# Reading a nanobody interface on Dipeptidase E

A tryptophan on a helix of Dipeptidase E from Actinomycetes, close to several glycine-rich loops, marks the site addressed by this nanobody. Every structure here is computed, as is every verdict on whether binding rises, falls or holds; nothing is measured.

Target sequence: MNGRVFLAGGGGPEDSQPLDVEFARAVGGGPLSYWPVAMEPDRHAECQAWIHQVFDPLGVRDIRMWTGEEELSLPDYRGIYIGGGNTYRLLSLVRRWGLLEPLRAYVAAGGVVLGGSAGAALLGADINTVAHLDRNDVKLTETGGADLAAGHGIFVHHRDSDLPREMVWAATYHRPVLALTERANVIVSGNAVTAVGPEPALVVTPGGRRKLAPGTTSYAGSPA

Starting nanobody: QVQLQESGGGLVQPGGSLRLSCAASGFTFSDHYMYWVRQAPEKGLEWVSTISPDGGSTYYKDSVKGRFTVSRDNAKNTLYLQMNSLKPEDAAQYYCARPRRRSDSSFYRGQGTQVTVSS

Modelled complex:
């Protein structure tokens, strides 16, 4: 059984409603493990209000915040939501608590995970896809992500001017790119990547880019 | 230039009622889910209520369900919260809000309006 990885390009709930609805359906009433830790702790109360505003109307009301200050047992949750903020801060905490392998095991066992912005980048091959967006103030040297997006590096907040950077990245790291505007969202299950809209997702390789129109599925090669 | 301005707060006794208003400008109000949130002193922000763009769906925190009613008038770009049977625990600064971005969990919100419930 394949879990599902939900990737959002970074917009608001009106920019990702099809994704959020599908994720909420899978999670049901919860419990949902919510990771606001890409944001500083003084923002966490506001982050909790934000996630409830998006998901309470969708029926997901048992939302339990992980503050990055304690151990976390992932199998206890029907889903995981990884929020936005600084991606280097996020990965540093995830690595400190040894959560990359548990996250991979969770998805392999059928779990569902949504990553928005920084969370989306974390679920890809490497967070160095955000080097133009986020400061590495924590001085993290190992930037490998969870690699749960069918081998892709994930570029969020995509603009057309980022295409050369994305093509260079794909050439350098020998991995395709999923590039997501703030209105582009995808669901990954195994090697299947489905664009859920409202805008197309982009698959970028060293040779160029290809649009993945809403409602279509692309099949990536097996990860090595 | 999204602007939200709350009004209608005040001091009431337990069991009393207030009606809050929120004037919206700088965006297409009728295209957006709108939210009420509140913050008591030394507490975090707390979601209170949500209303769909057309007003056809409304949602409430369990502790206010049956006492609070959210509504909107899209012709006037105005959001409302009718609060009945007020309790001391409802005392807070109330904000109307629209989630902005998941990348930083930001909101558009106004300065808020104070609701005080005292005997």
């Amino acid at each position: 059984m394949n879990g599902r990885v939900f990737l959002a390009g970074g917009g608001g709930p009106e920019d990702s409603q099809p994704l959020d609805v599908e994720f909420a359906r899978a999670v049901g009433g919860g419990p949902l493990s919510y990771w606001p830790v890409a944001m500083e702790p003084d923002r966490h109360a506001e982050c909790q209000a934000w996630i409830h505003q998006v998901f309470d109307p969708l029926g997901v009301r048992d939302i339990r915040m992980w503050t990055g200050e304690e151990e976390l047992s992932l199998p206890d949750y029907r889903g995981i939501y990884i929020g936005g903020g600084n991606t280097y801060r996020l990965l540093s905490l995830v690595r400190r608590w040894g959560l990359l392998e548990p996250l991979r095991a969770y998805v392999a066992a059928g779990g569902v995970v949504l990553g928005g912005s920084a969370g989306a980048a974390l679920l890809g091959a490497d967070i160095n896809t955000v080097a133009h967006l986020d400061r590495n103030d924590v001085k993290l040297t190992e930037t490998g992500g969870a690699d749960l997006a069918a081998g892709h590096g994930i570029f969020v907040h995509h603009r057309d001017s980022d295409l050369p950077r994305e093509m260079v990245w794909a050439a350098t790291y020998h991995r395709p790119v999923l590039a997501l505007t703030e209105r582009a969202n995808v669901i990954v299950s195994g090697n299947a990547v489905t664009a859920v809209g409202p805008e197309p997702a982009l698959v970028v390789t060293p040779g160029g880019r290809r649009k993945l129109a809403p409602g279509t599925t692309s099949y990536a090669g097996s990860p090595a | 230039q999204v602007q939200l301005q709350e009004s209608g707060g005040g001091l009431v006794q337990p069991g009393g009622s207030l009606r809050l208003s929120c004037a919206a400008s700088g965006f297409t109000f009728s295209d957006h889910y709108m939210y009420w949130v509140r913050q008591a002193p030394e507490k975090g922000l707390e979601w209170v209520s949500t209303i769909s763009p057309d007003g056809g769906s409304t949602y409430y925190k369990d502790s206010v369900k049956g006492r609070f009613t959210v509504s909107r008038d899209n012709a006037k770009n105005t959001l409302y919260l009718q609060m009945n049977s007020l309790k001391p625990e409802d005392a807070a600064q109330y904000y109307c809000a629209r989630p902005r971005r998941r990348s930083d969990s930001s909101f558009y919100r106004g300065q808020g309006t104070q609701v005080t419930v005292s005997s």

Numbering runs sequentially along each chain, without an antibody scheme, making that tryptophan target W50. Mutations are always in the binder. Each design is built on, and compared with, the best so far, called the parent sequence, which changes only when a design improves on it.

## Design 1: R102M

Binder R102, in the CDR3 loop, forms a salt bridge with target D20 and hydrogen bonds with S16 and Y81. Under R102M, predicted affinity hardly moves, so arginine stays. Methionine loses those links but keeps the packing against target A8, G10, W50 and G116 and the backbone bonds to G11 and G84. These may matter more than the charge.

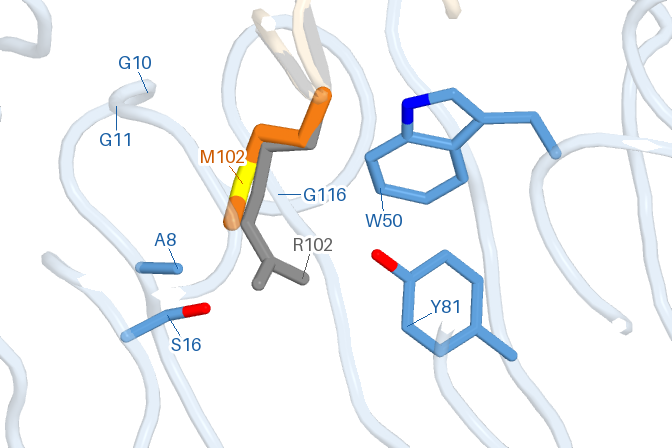
R102M, with the old side chain gray, the new one orange, and target residues including S16, W50 and Y81 blue. In every panel, a dashed line is a polar contact in that particular model; the text goes by what most predictions agree on, which may be fewer bonds.

## Design 2: S103N

Binder S103 bonds backbone to backbone with target G85. Our model suggests that S103N hinders recognition of the target. No reliable pose emerges, but a larger side chain may obstruct the close approach that backbone pairing requires.

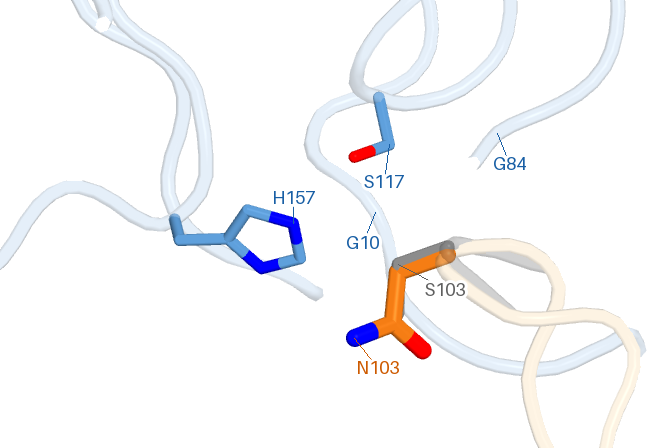
S103N near target G10, G84, S117 and H157.

## Design 3: Y59L/R102H

Binder Y59, in CDR2, rests on target P57, while binder R102 reaches target D20 and W50. The Y59L/R102H substitution reduces predicted affinity. The complex cannot be placed with confidence. Histidine may lack the reach shared by arginine and methionine, although either mutation could be responsible.

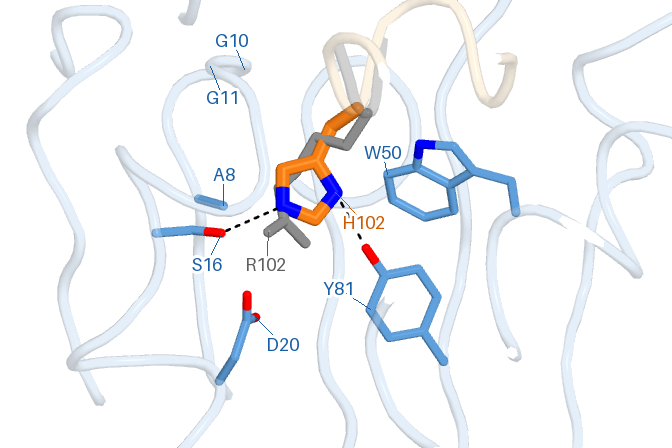
R102H among target G10, S16, D20, W50 and Y81.

## Design 4: H32N/Y59F

Binder H32, in CDR1, hydrogen-bonds to target E14, and binder Y59 lies against target P57. Judged against the parent sequence, the H32N/Y59F variant's modelled hold is firmer, and both mutations are carried forward.

N32 has no persistent partner, while F59 packs against target R61. Removing the hydroxyl may help the ring settle beside arginine's hydrocarbon stem, but this design alone cannot assign credit.

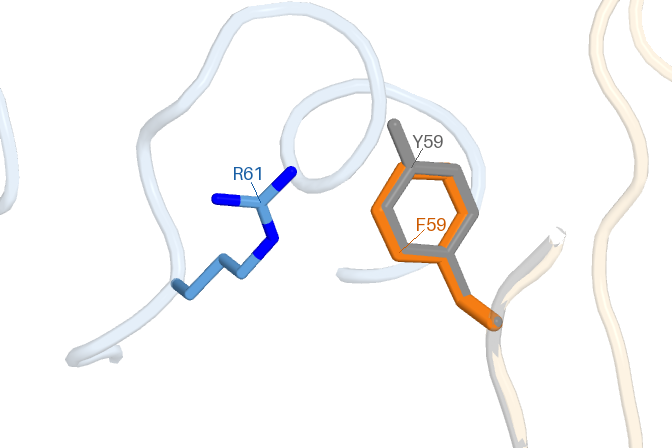
Y59F beside target R61, with the old binder superimposed on the new pose.

## Design 5: P99V

Binder P99, early in CDR3, nestles against target P13, W50, Q53 and V54. For predicted binding, P99V is strongly detrimental, and the resulting pose is uncertain. Valine is also nonpolar, so the likelier loss is proline's ring, which restricts the backbone and may set the loop's course.

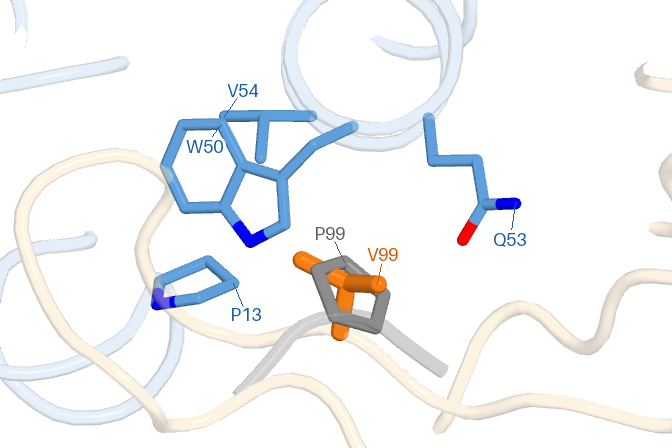
P99V overlaid on the earlier pose, near target P13, W50, Q53 and V54.

## Design 6: P99V/S106G

The same proline mutation is paired with one at binder S106, whose backbone hydrogen-bonds to target W50. With P99V/S106G, the binder is expected to hold the target far less firmly. There is no dependable pose. Since P99V alone is enough for such a loss, we learn little about the glycine.

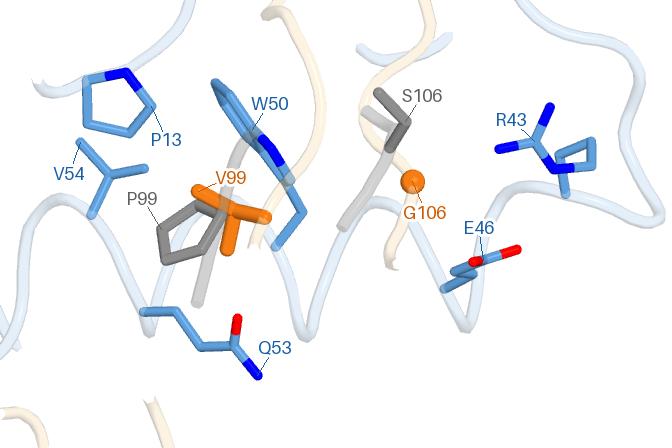
P99V/S106G near target P13, R43, E46, W50 and Q53.

## Design 7: Y33I

In the parent sequence, binder Y33 of CDR1 leans on target P57. Under Y33I, computed affinity moves downward. Isoleucine still meets that proline, so the contacts do not explain the loss.

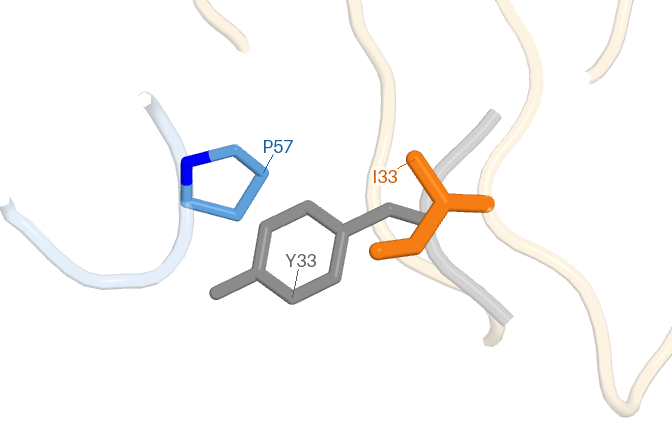
Y33I beside target P57.

## Design 8: S52Y/P99V

Binder S52, in CDR2, has no lasting target contact, whereas P99 sits against target P13 and the W50 helix. Our model suggests that S52Y/P99V severely hinders recognition. The pose is unresolved, and the added tyrosine apparently cannot compensate for the missing proline.

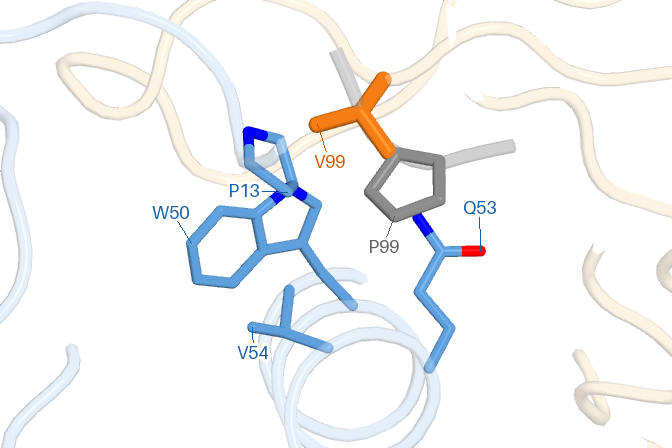
P99V among target P13, W50, Q53 and V54.

## Design 9: N32H

Binder N32, which makes no consistent contact, reverts to histidine. The N32H substitution is roughly neutral for predicted affinity, so asparagine stays. Histidine packs against target E14 without evident benefit. This reversion separates the mutations of design 4, pointing to Y59F as the source of that gain.

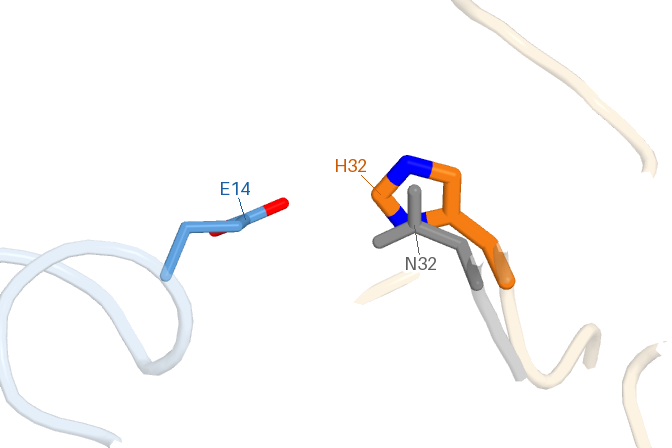
N32H beside target E14.

## Design 10: P99A/S106L

Binder P99 and S106 both meet target W50, through packing and a backbone hydrogen bond respectively. Against the parent sequence, the P99A/S106L variant's predicted hold is much looser. No trustworthy pose is available. Alanine may relax the loop and leucine may crowd it, but their effects cannot be separated.

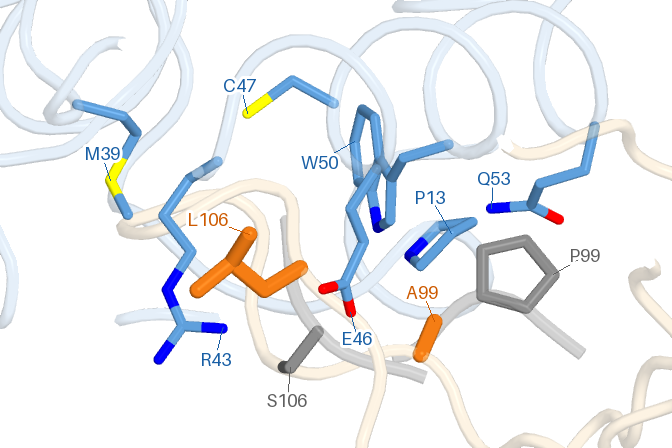
P99A/S106L near target P13, M39, E46, W50 and Q53.

## Design 11: R101Y/S105W

Binder R101 forms a salt bridge with target E182, and binder S105 tucks against target C47 and W50. For modelled binding, R101Y/S105W is highly detrimental. The geometry is uncertain, and the cause could be lost charge pairing, added bulk or both.

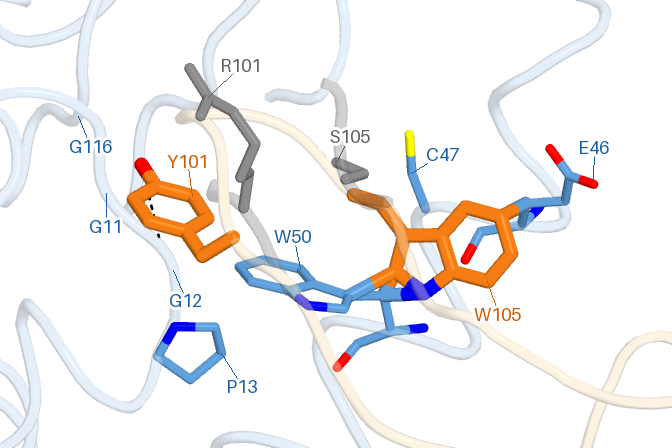
R101Y/S105W near target G11, P13, E46, C47 and W50.

## Design 12: S106M

Binder S106, whose backbone bonds to target W50, now changes alone. With S106M, the binder is predicted to grip far less firmly. No convincing pose results. A long side chain probably lacks room where the loop passes the target helix.

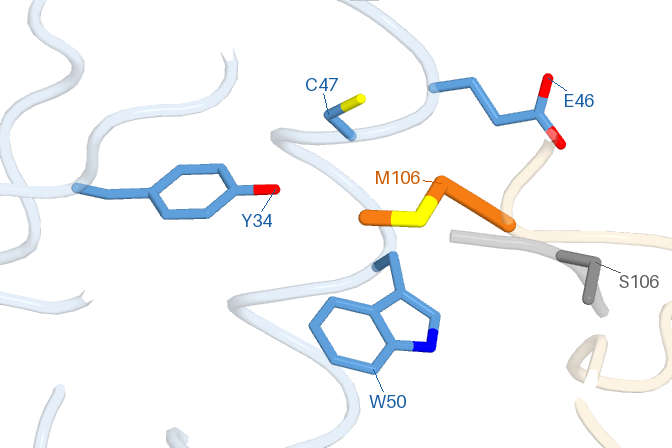
S106M near target Y34, E46, C47 and W50.

## Design 13: S106G

The same serine, with its backbone link to target W50, becomes glycine. Under S106G, predicted affinity moves sharply upward, and this design becomes the parent sequence.

G106 only grazes target R43, E46 and W50, but contacts shift elsewhere. Binder Y35 now hydrogen-bonds to the side chain of target Q53 instead of its backbone, and binder W47 gains packing on that glutamine. Meanwhile, binder Y33 and P99 lose their packing on target P57 and W50 respectively, and binder K65 approaches the like-charged target R61. Glycine's small size and backbone freedom may let the whole interface seat better. In design 6, P99V evidently masks this benefit.

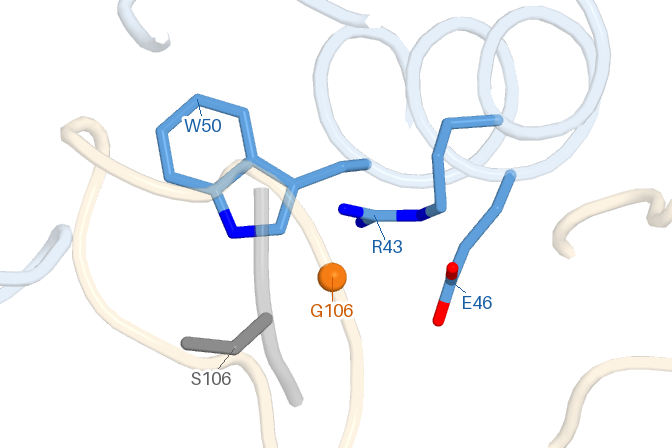
S106G near target R43, E46 and W50.

## Design 14: S105G

Next door, binder S105 fits against target C47 and W50. Our model suggests that S105G greatly hinders recognition. Glycine merely brushes target M39, R43 and W50, and binder Y35 loses its hydrogen bond to target Q53. Although some contacts form elsewhere, serine seems to fill a space that glycine leaves empty.

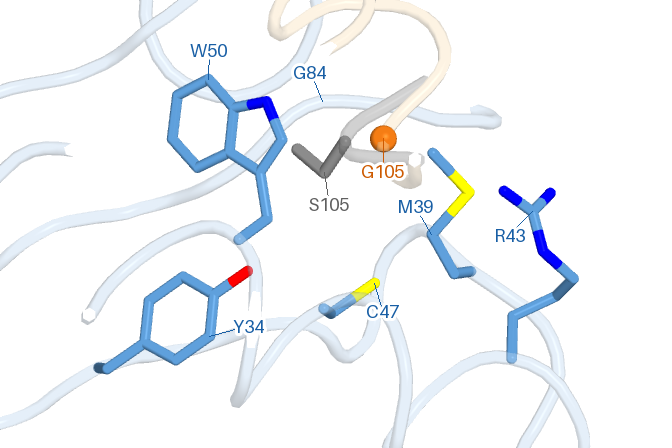
S105G near target M39, R43, C47 and W50.

## Design 15: Y33W/P99L

Binder Y33 now just skims target E14, while binder P99 contacts target P13 and Q53. The Y33W/P99L substitution greatly reduces computed affinity. W33 packs against target E14 and L99 adds target W50, yet binder Y35's bond to target Q53 disappears. Extra packing need not help: losing proline's constraint may outweigh it, though tryptophan could share the blame.

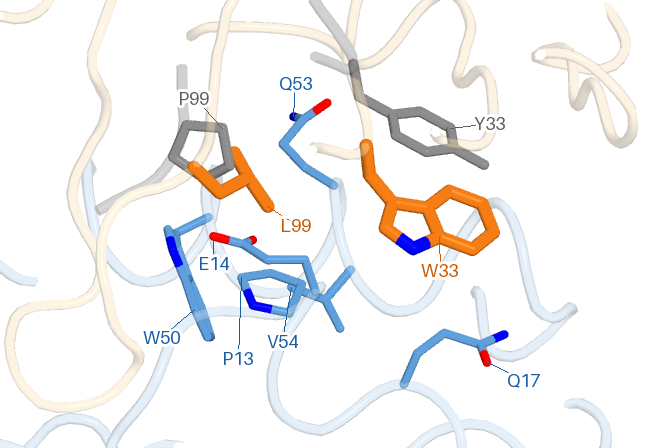
Y33W/P99L near target P13, E14, W50 and Q53.

## Design 16: R102V/D104I

Binder R102 and D104 form salt bridges with target D20 and R43 respectively. Compared with the parent sequence, the R102V/D104I variant's expected hold is far looser. Its placement is unreliable. These branched, nonpolar residues remove both charges and shorten the reach at position 102, any of which could matter.

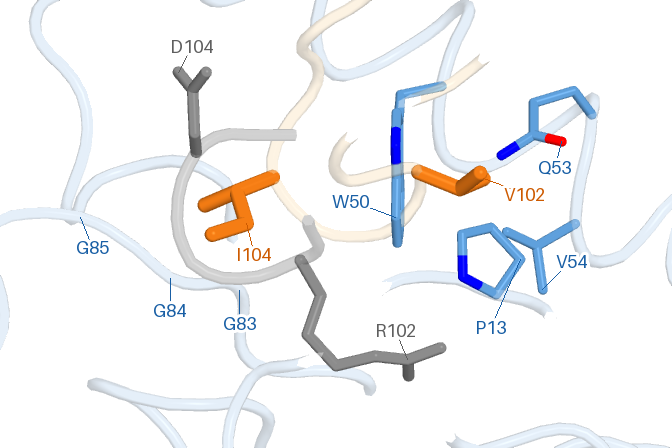
R102V/D104I overlaid on the earlier pose, with target P13, W50, Q53, G84 and G85.

## Design 17: S105W

Binder S105, lying against target C47 and W50, becomes tryptophan. For predicted binding, S105W is severely detrimental, and no clear pose emerges. Together with S105G, this suggests a niche sized for a small side chain. It could also account for design 11, leaving R101's importance unsettled.

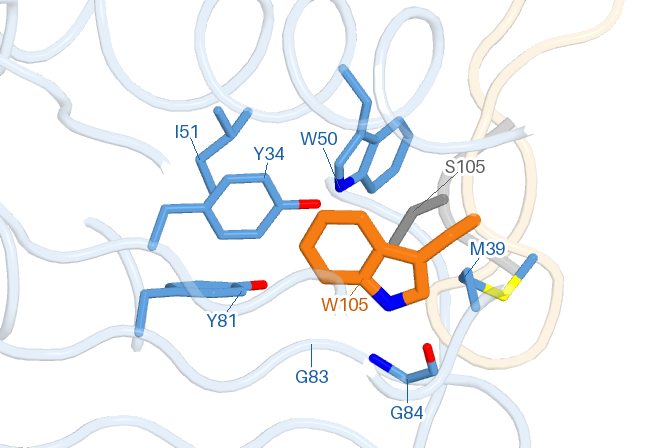
S105W among target Y34, M39, W50, Y81 and G84.

## What this target wants

The best design is H32N/Y59F/S106G, predicted to bind far better than the start.

Final sequence: QVQLQESGGGLVQPGGSLRLSCAASGFTFSDNYMYWVRQAPEKGLEWVSTISPDGGSTFYKDSVKGRFTVSRDNAKNTLYLQMNSLKPEDAAQYYCARPRRRSDSGFYRGQGTQVTVSS

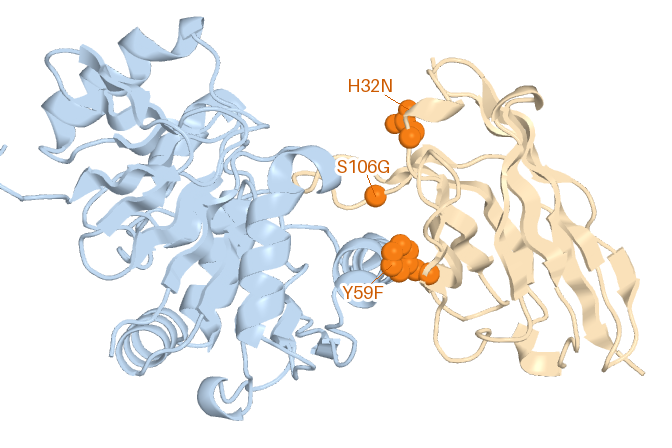
The final complex, with the target pale blue, the binder pale orange and the H32N/Y59F/S106G changes as orange spheres.

The predictions favor a CDR3 that fits closely around target W50 and pairs its backbone with target G11, G84 and G85. In the binder, they prefer proline at 99, small serines at 103 and 105, and glycine at 106. Position 102 suits a long, flexible side chain, either arginine or methionine. Binder R101 and D104 complement target E182 and R43, although neither is tested alone.

Outside CDR3, the predictions favor phenylalanine at 59, which finally rests on target P57, and tyrosine at 33, while 32 accepts asparagine or histidine. Binder Y35's hydrogen bond to target Q53 looks worth preserving. They argue against replacing P99, enlarging 103, 105 or 106, or removing the side chain at 105.